The target was the FidL-like membrane protein from Enterobacterales.

Target sequence: MKIRWPTWALLCGIIAIMIGYWKVGNKKPETILSCRSQAKLIFDEKPDSPIFNGTYALRLNSNGSGVIGITGMLTIGGQNHRVLHTVIVHYRTLDAEQGWFDVRRSDDAIEEDDNTPKRVINTYLLGCISGKIPRVFRVSRWNDKAYMIGNMHSPIMVCSRTDD

Starting minibinder sequence: MTPEELRELIKFVKENKDKITYEDLYYLNELLFKLAKENAGDKEMVEILQEFHFVLFFVYNRKQGPKGKRIEIKFPQ

Modelled complex:
């Protein structure tokens, strides 16, 4: 037996009636987002430069809060460091139709058990949202199963939708 | 835009990455978002757009750098 959309179907009760509205929703991001992006970041062309290979997981909740999870391996100077780091963010919707949000990072990071210095994570893996100053991001549907996330000048990642 | 035209544009950006300005990035980024929206479901275009995404991300981050003087290419995402 399949429970389709367990949380969504159970919470709303009338989602089947609203299926026609999904076509409209596919053209603009909702304020609730859950996705995962596989990333390989190469920070310099030199052999001793840091390389990250892993996953970014993003979740935005309807209450204006969210989390960014980073899992993977950061290689610096030929040595591997496990990354398992979660930060709490707060966001506001600036334009739901075009997908603009402002996002700021909470000081209260949920630290994980990793051996990567926090300075390195903040500099290399979270630089676009570091600090308490809100940053503006754009989330747009890339296809039926993914979002593209960027700012005004650059894409940042393509993030595959995840079930809860 | 055709896949071949996009590949040529990506090659041009790669070859001129030090000359790409923030203004250029703004328009290239708008093009990326437009093409991604228009070509949803086109597997060839989506693959090329993934490369375009990575190239623009790299160029942008190369221009950012930490506070103070940037000399390197290494920087966060």
């Amino acid at each position: 037996m399949k429970i389709r959309w367990p949380t969504w179907a159970l919470l709303c009760g009338i989602i089947a009636i609203m299926i026609g509205y999904w076509k409209v929703g596919n053209k603009k991001p909702e304020t609730i987002l859950s996705c995962r992006s596989q990333a390989k970041l190469i920070f310099d062309e030199k052999p001793d430069s840091p390389i990250f290979n892993g996953t970014y997981a993003l979740r935005l909740n309807s209450n204006g809060s969210g989390v960014i999870g980073i899992t993977g391996m950061l290689t610096i100077g030929g040595q591997n460091h496990r990354v398992l780091h979660t930060v709490i963010v707060h966001y506001r919707t600036l334009d739901a139709e075009q997908g603009w949000f402002d996002v700021r990072r909470s000081d209260d990071a949920i630290e994980e058990d990793d051996n990567t210095p926090k300075r390195v994570i903040n500099t290399y893996l979270l630089g676009c949202i570091s600090g308490k100053i809100p940053r503006v991001f754009r989330v747009s549907r890339w296809n039926d199963k993914a979002y593209m996330i960027g700012n005004m000048h650059s894409p940042i990642m393509v993030c595959s939708r995840t079930d809860d | 835009m055709t896949p071949e035209e996009l590949r040529e544009l990506i090659k041009f950006v790669k070859e001129n990455k030090d000359k790409i300005t923030y203004e250029d990035l703004y328009y290239l980024n708008e093009l990326l978002f437009k093409l991604a929206k228009e070509n949803a479901g086109d597997k060839e275009m989506v693959e090329i757009l993934q490369e375009f995404h990575f190239v623009l991300f790299f160029v942008y981050n190369r221009k950012q750098g930490p506070k103070g003087k940037r000399i390197e290419i290494k920087f966060p995402q």

Every structure was predicted, and every binding outcome was computed from the modelled interface rather than measured.

Trial 1, Ala36Ser in binder helix 2, raised predicted affinity over the starting design. Serine added a hydroxyl but lay against target Trp142 just as alanine had, so the contacts did not explain the gain. The variant became the reference.

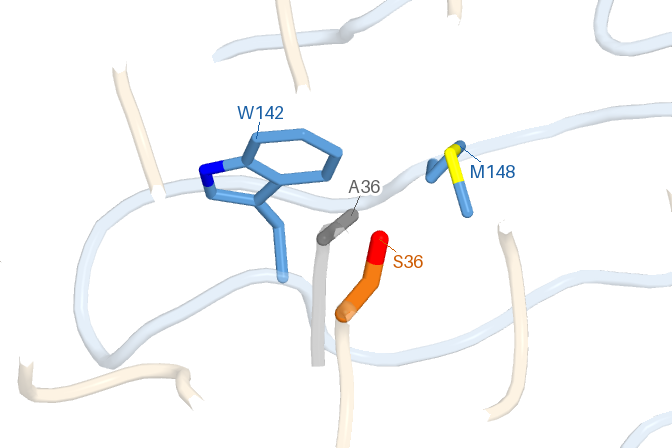
Ala36Ser beside target Trp142 and Met148, with the old side chain gray, the new one orange and target residues blue. The close-ups each come from a single predicted structure, whose polar contacts are dashed; only those that persist from model to model count as bonds in the text.

In trial 2, Phe33Gly in helix 2, predicted affinity fell sharply. The ring had covered target Arg138, Ser140 and Met148, and without it the binder could not be placed reliably. Glycine probably left a gap in the interface and may also have loosened the helix. Phe33 stayed.

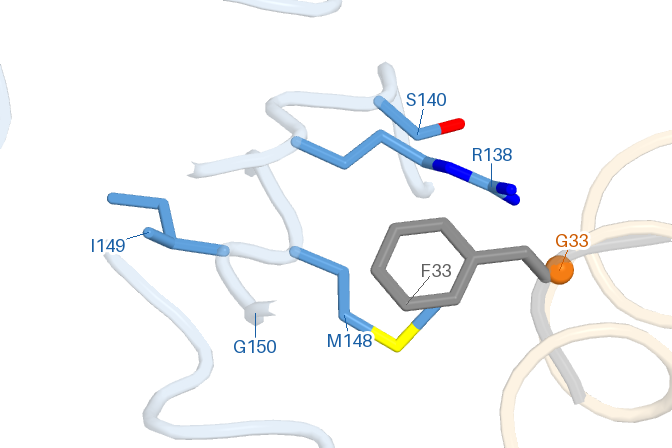
Phe33Gly laid onto the earlier pose, with target Arg138, Ser140 and Met148.

Trial 3 introduced Lys37Pro in helix 2, and predicted affinity rose. Lysine had only grazed target Glu97, Ser140 and Arg141, and proline brushed the latter two. The binder shifted, bringing its Phe33 against target Pro155. Proline constrains the backbone, so the benefit may have come from this repositioning. The mutation joined Ala36Ser in the reference.

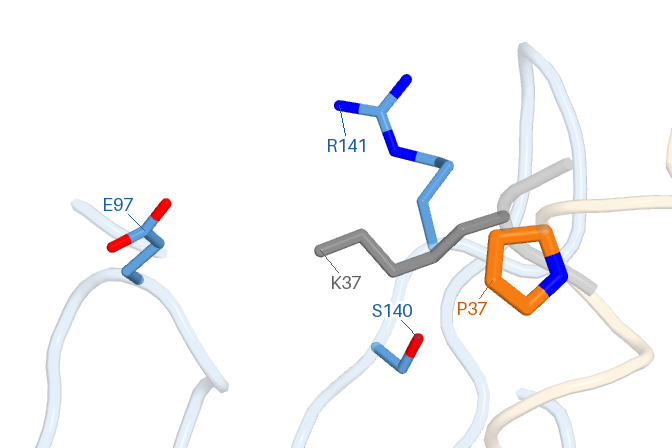
Lys37Pro with target Glu97, Ser140 and Arg141.

Trial 4, Tyr26Phe in helix 2, left predicted affinity essentially unchanged. Either ring rested on target Met152, suggesting that the hydroxyl mattered little. Elsewhere, binder Ala40 met target Asn143, while binder Phe33 left target Pro155. The reference kept tyrosine.

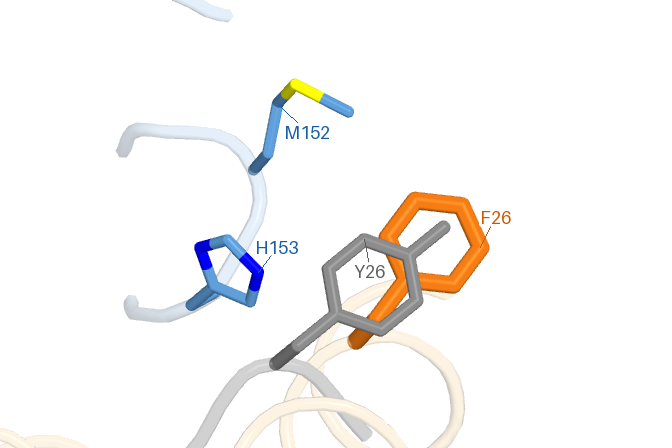
Tyr26Phe with target Met152 and His153.

With His53Phe in helix 3, trial 5 produced a large rise in predicted affinity. Histidine had contacted target Pro155 and Met157; phenylalanine kept both and also reached Met148 and Val158. The binder settled differently, and its Ala40 touched target Asn143. A nonpolar ring probably suited this hydrophobic patch better than the polar imidazole, which is costly to bury without hydrogen-bond partners. The mutation was carried forward.

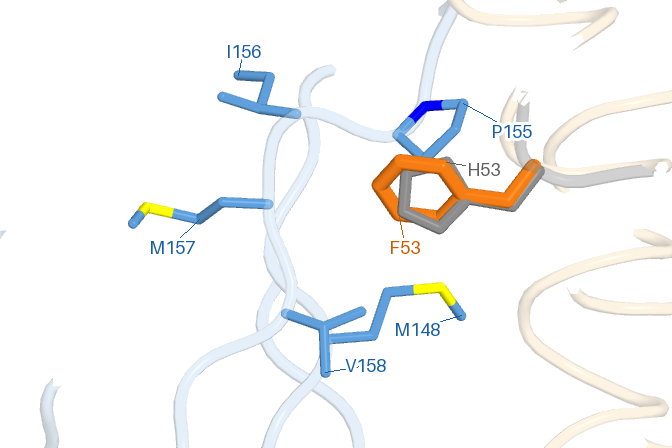
His53Phe with target Met148, Pro155, Met157 and Val158, the old binder laid onto the new pose.

Trial 6 was the reversion Ser36Ala, and predicted affinity held steady. Both side chains met target Trp142, and a salt bridge appeared elsewhere between binder Arg62 and target Glu45. Serine's earlier advantage therefore seemed to depend on the surrounding design, although Ser36 remained in the reference.

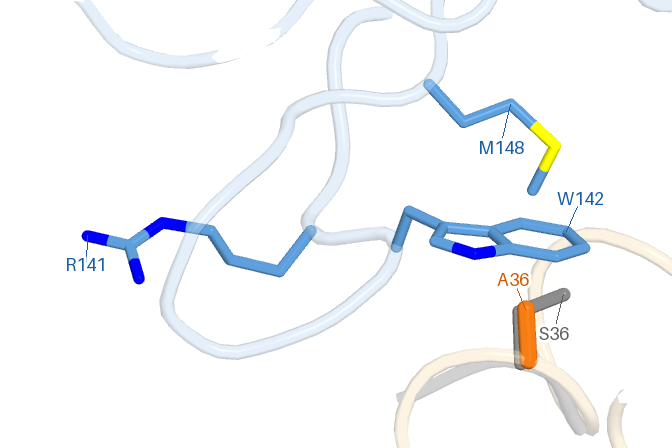
Ser36Ala with target Arg141, Trp142 and Met148.

Trial 7, Ile71Lys in binder strand 1, lowered predicted affinity. Isoleucine had sat against target Ala39 and Leu41. Lysine kept Leu41 and hydrogen-bonded to the backbone of target Ile156, but lost Ala39. The new bond apparently did not repay the cost of putting a charge where a branched hydrophobic side chain had fitted. The mutation was dropped.

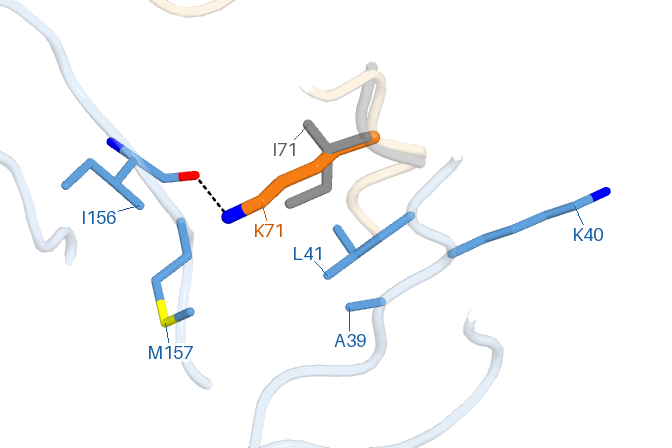
Ile71Lys with target Ala39, Leu41 and Ile156.

After Leu32Tyr in helix 2, in trial 8, predicted affinity fell. Tyrosine contacted target Met148 and Pro155 as leucine had, but binder Phe33, Ser36 and Ala40 separated from target Ile149, Trp142 and Asn143, respectively. The bulkier side chain may have nudged this stretch away from the target. New contacts from binder Phe53 to target Ile156 and from binder Pro76 to target Trp142 did not appear to compensate, and Leu32 stayed.

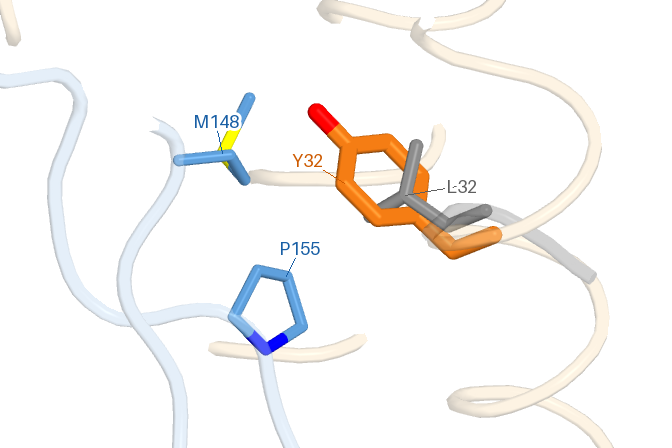
Leu32Tyr with target Met148 and Pro155.

Trial 9 placed Phe75His in the binder's C-terminal loop, and predicted affinity declined. Phenylalanine had lain against target Trp142 and Val158, whereas histidine found no lasting contact. Binder Phe33 also lost target Ile149 and Pro155, and binder Ile71 lost target Ala39. The more polar ring was probably a poorer anchor for the tail, and it was not kept.

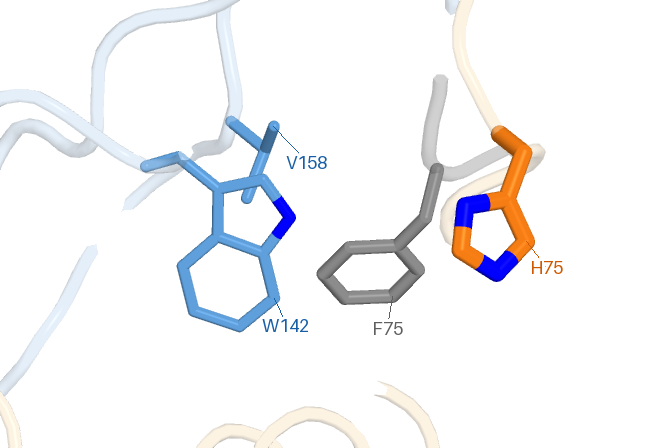
Phe75His with target Trp142 and Val158.

In trial 10, Val46Phe in helix 3 brought a steep fall in predicted affinity. Valine had made only glancing contact with target Trp142, and the variant gave no dependable binding arrangement. The large ring may have crowded the interface or the binder's own helices, though there were no new contacts to confirm this. Val46 was retained.

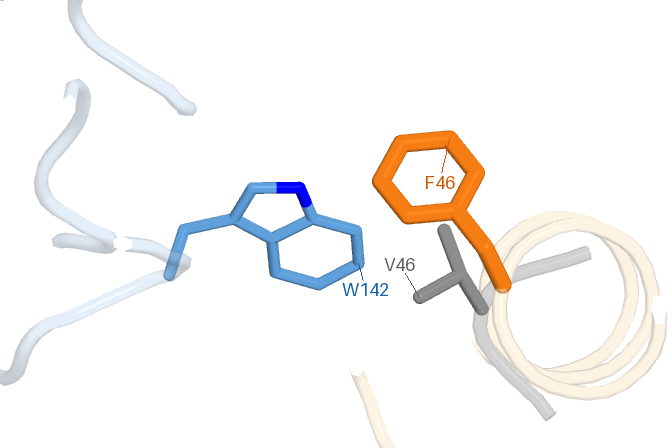
Val46Phe laid onto the earlier pose, with target Trp142.

Trial 11, Phe53Trp, made no appreciable difference to predicted affinity. Tryptophan preserved the contacts with target Met148, Pro155, Met157 and Val158 and added Ile156. Binder Ile73 gained target Ala39 and Val158, and binder Pro76 gained target Ser160, while binder Phe33 lost target Pro155. The patch seemed to accept a larger aromatic ring without rewarding it, so Phe53 remained.

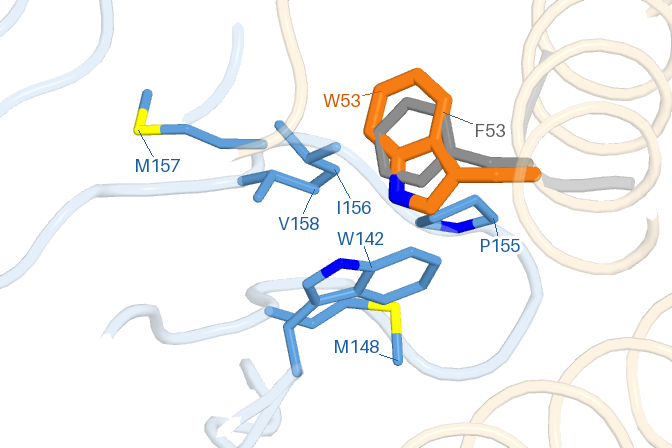
Phe53Trp with target Met148, Pro155, Ile156, Met157 and Val158.

With Gln77Glu at the binder's C-terminus, in trial 12, predicted affinity stayed level. Both residues merely skimmed target Asn143 and Lys145. The added negative charge formed no salt bridge with that lysine, perhaps because the chain end was mobile and exposed to water. The reference was unchanged.

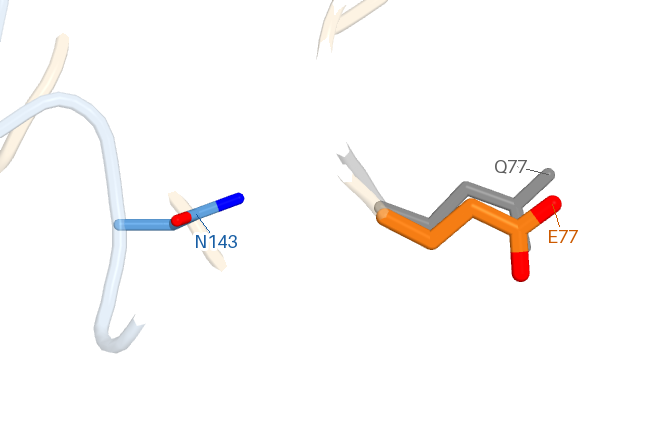
Gln77Glu with target Asn143.

Trial 13 tested Glu30Leu in helix 2, and predicted affinity was about the same. Glutamate had formed a salt bridge with target Arg138, while leucine only brushed that residue and target Trp100. Binder Asn29 also lost its hydrogen bond to the backbone of target Met152, and binder Phe33 lost target Pro155. The salt bridge thus appeared dispensable, as surface ion pairs competing with water often are. Glu30 was kept.

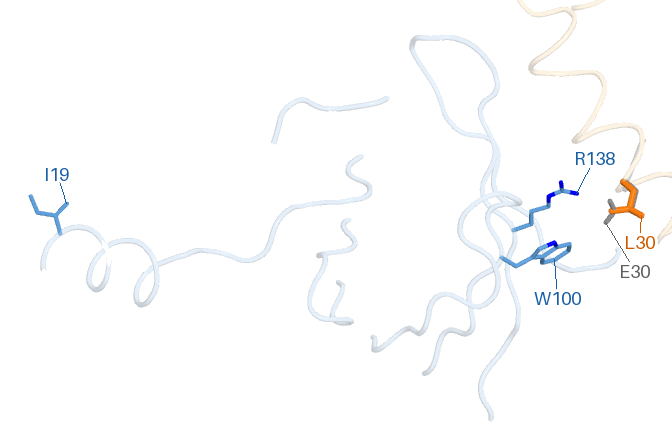
Glu30Leu with target Trp100 and Arg138.

In trial 14, Phe53Ile, predicted affinity fell a long way. Isoleucine held target Met148 and Pro155 and picked up Trp142, but lost Met157 and Val158. The binder moved: its Ile73 reached target Val158, while its Phe33 left target Ile149, Gly150 and Pro155. Taken with the histidine and tryptophan results, this suggested that position 53 needed both hydrophobicity and the reach of a broad, flat ring. Phenylalanine stayed.

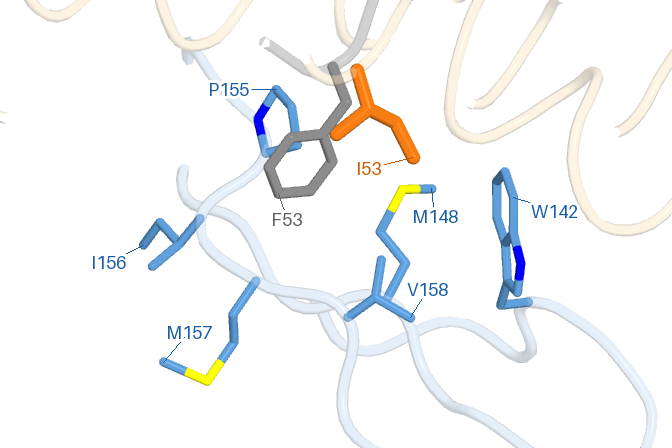
Phe53Ile with target Trp142, Met148, Pro155, Met157 and Val158.

Trial 15, Phe75Arg, reduced predicted affinity. Arginine gave up target Trp142 and Val158 and found no stable partner. The backbone hydrogen bond between binder Arg70 and target Ile42 disappeared, as did the contacts of binder Phe33 with target Ile149 and Pro155. Like histidine, the charged side chain seemed unable to hold the tail on this nonpolar surface, and it was discarded.

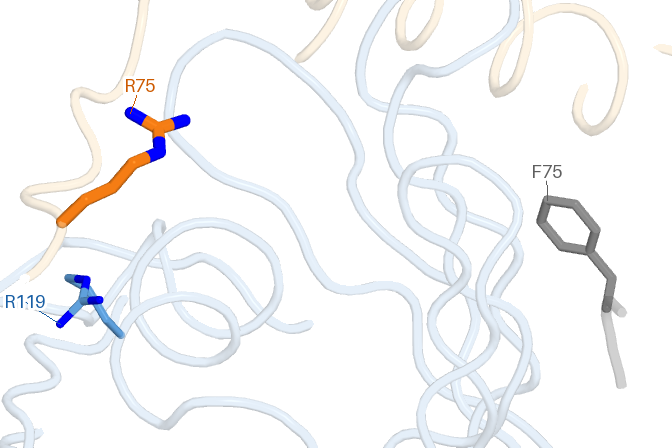
Phe75Arg with target Arg119, the old binder laid onto the new pose.

Trial 16 put Lys67Pro in the loop before binder strand 1, with little effect on predicted affinity. Proline leaned on target Asp44 as lysine had, suggesting that the positive charge contributed little there. Binder Phe33 lost target Ile149 and Pro155 here too, so those losses alone were unlikely to explain the earlier falls. The mutation was not adopted.

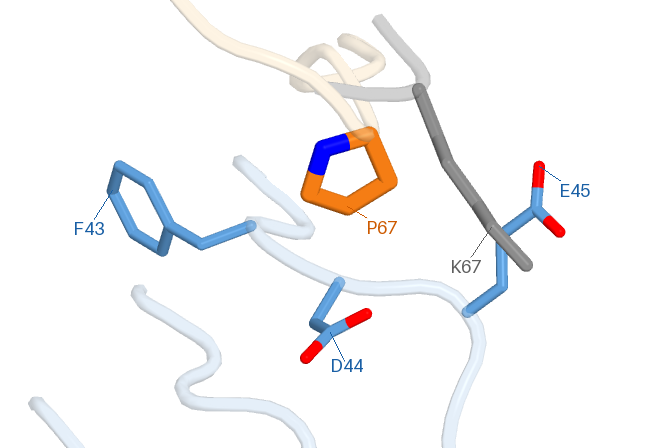
Lys67Pro with target Phe43, Asp44 and Glu45.

The best design overall was Ala36Ser+Lys37Pro+His53Phe, with a confidently modelled interface and predicted affinity far above that of the starting minibinder.

Final sequence: MTPEELRELIKFVKENKDKITYEDLYYLNELLFKLSPENAGDKEMVEILQEFFFVLFFVYNRKQGPKGKRIEIKFPQ

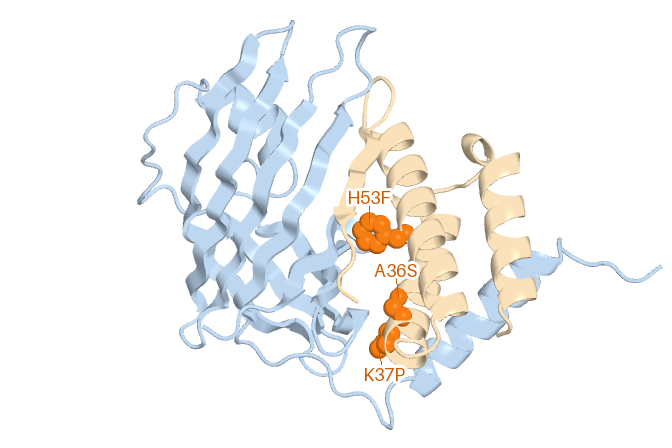
The whole final complex, with the target pale blue, the binder pale orange and the side chains that differ from the start as orange spheres.

The predictions favored a binder that covered the target's hydrophobic strand surface at Met148, Pro155, Met157 and Val158. A large, hydrophobic aromatic at binder position 53, phenylalanine or tryptophan, did this best. In helix 2 they favored the ring of Phe33, leucine over the bulkier tyrosine at 32, and proline over lysine at 37, with either serine or alanine serving at 36 in the final context. Toward the tail they favored nonpolar anchors: binder Ile71 against target Ala39 and Leu41, and binder Phe75 against target Trp142 and Val158.

Around this core, the model showed hydrogen bonds from binder Asn29 to the backbone of target Asn151 and Met152, and from binder Tyr60 to target Asn151, along with backbone pairing of binder Arg70 and Glu72 with target Ile42 and Lys40. Those binder positions were never mutated, so their importance remained untested. Binder positions 26, 30, 67 and 77 tolerated the substitutions tried. The predictions argued against removing the ring at binder position 33, adding aromatic bulk at 32 or 46, using histidine or a short branched side chain at 53, and placing polar or charged residues at 71 or 75.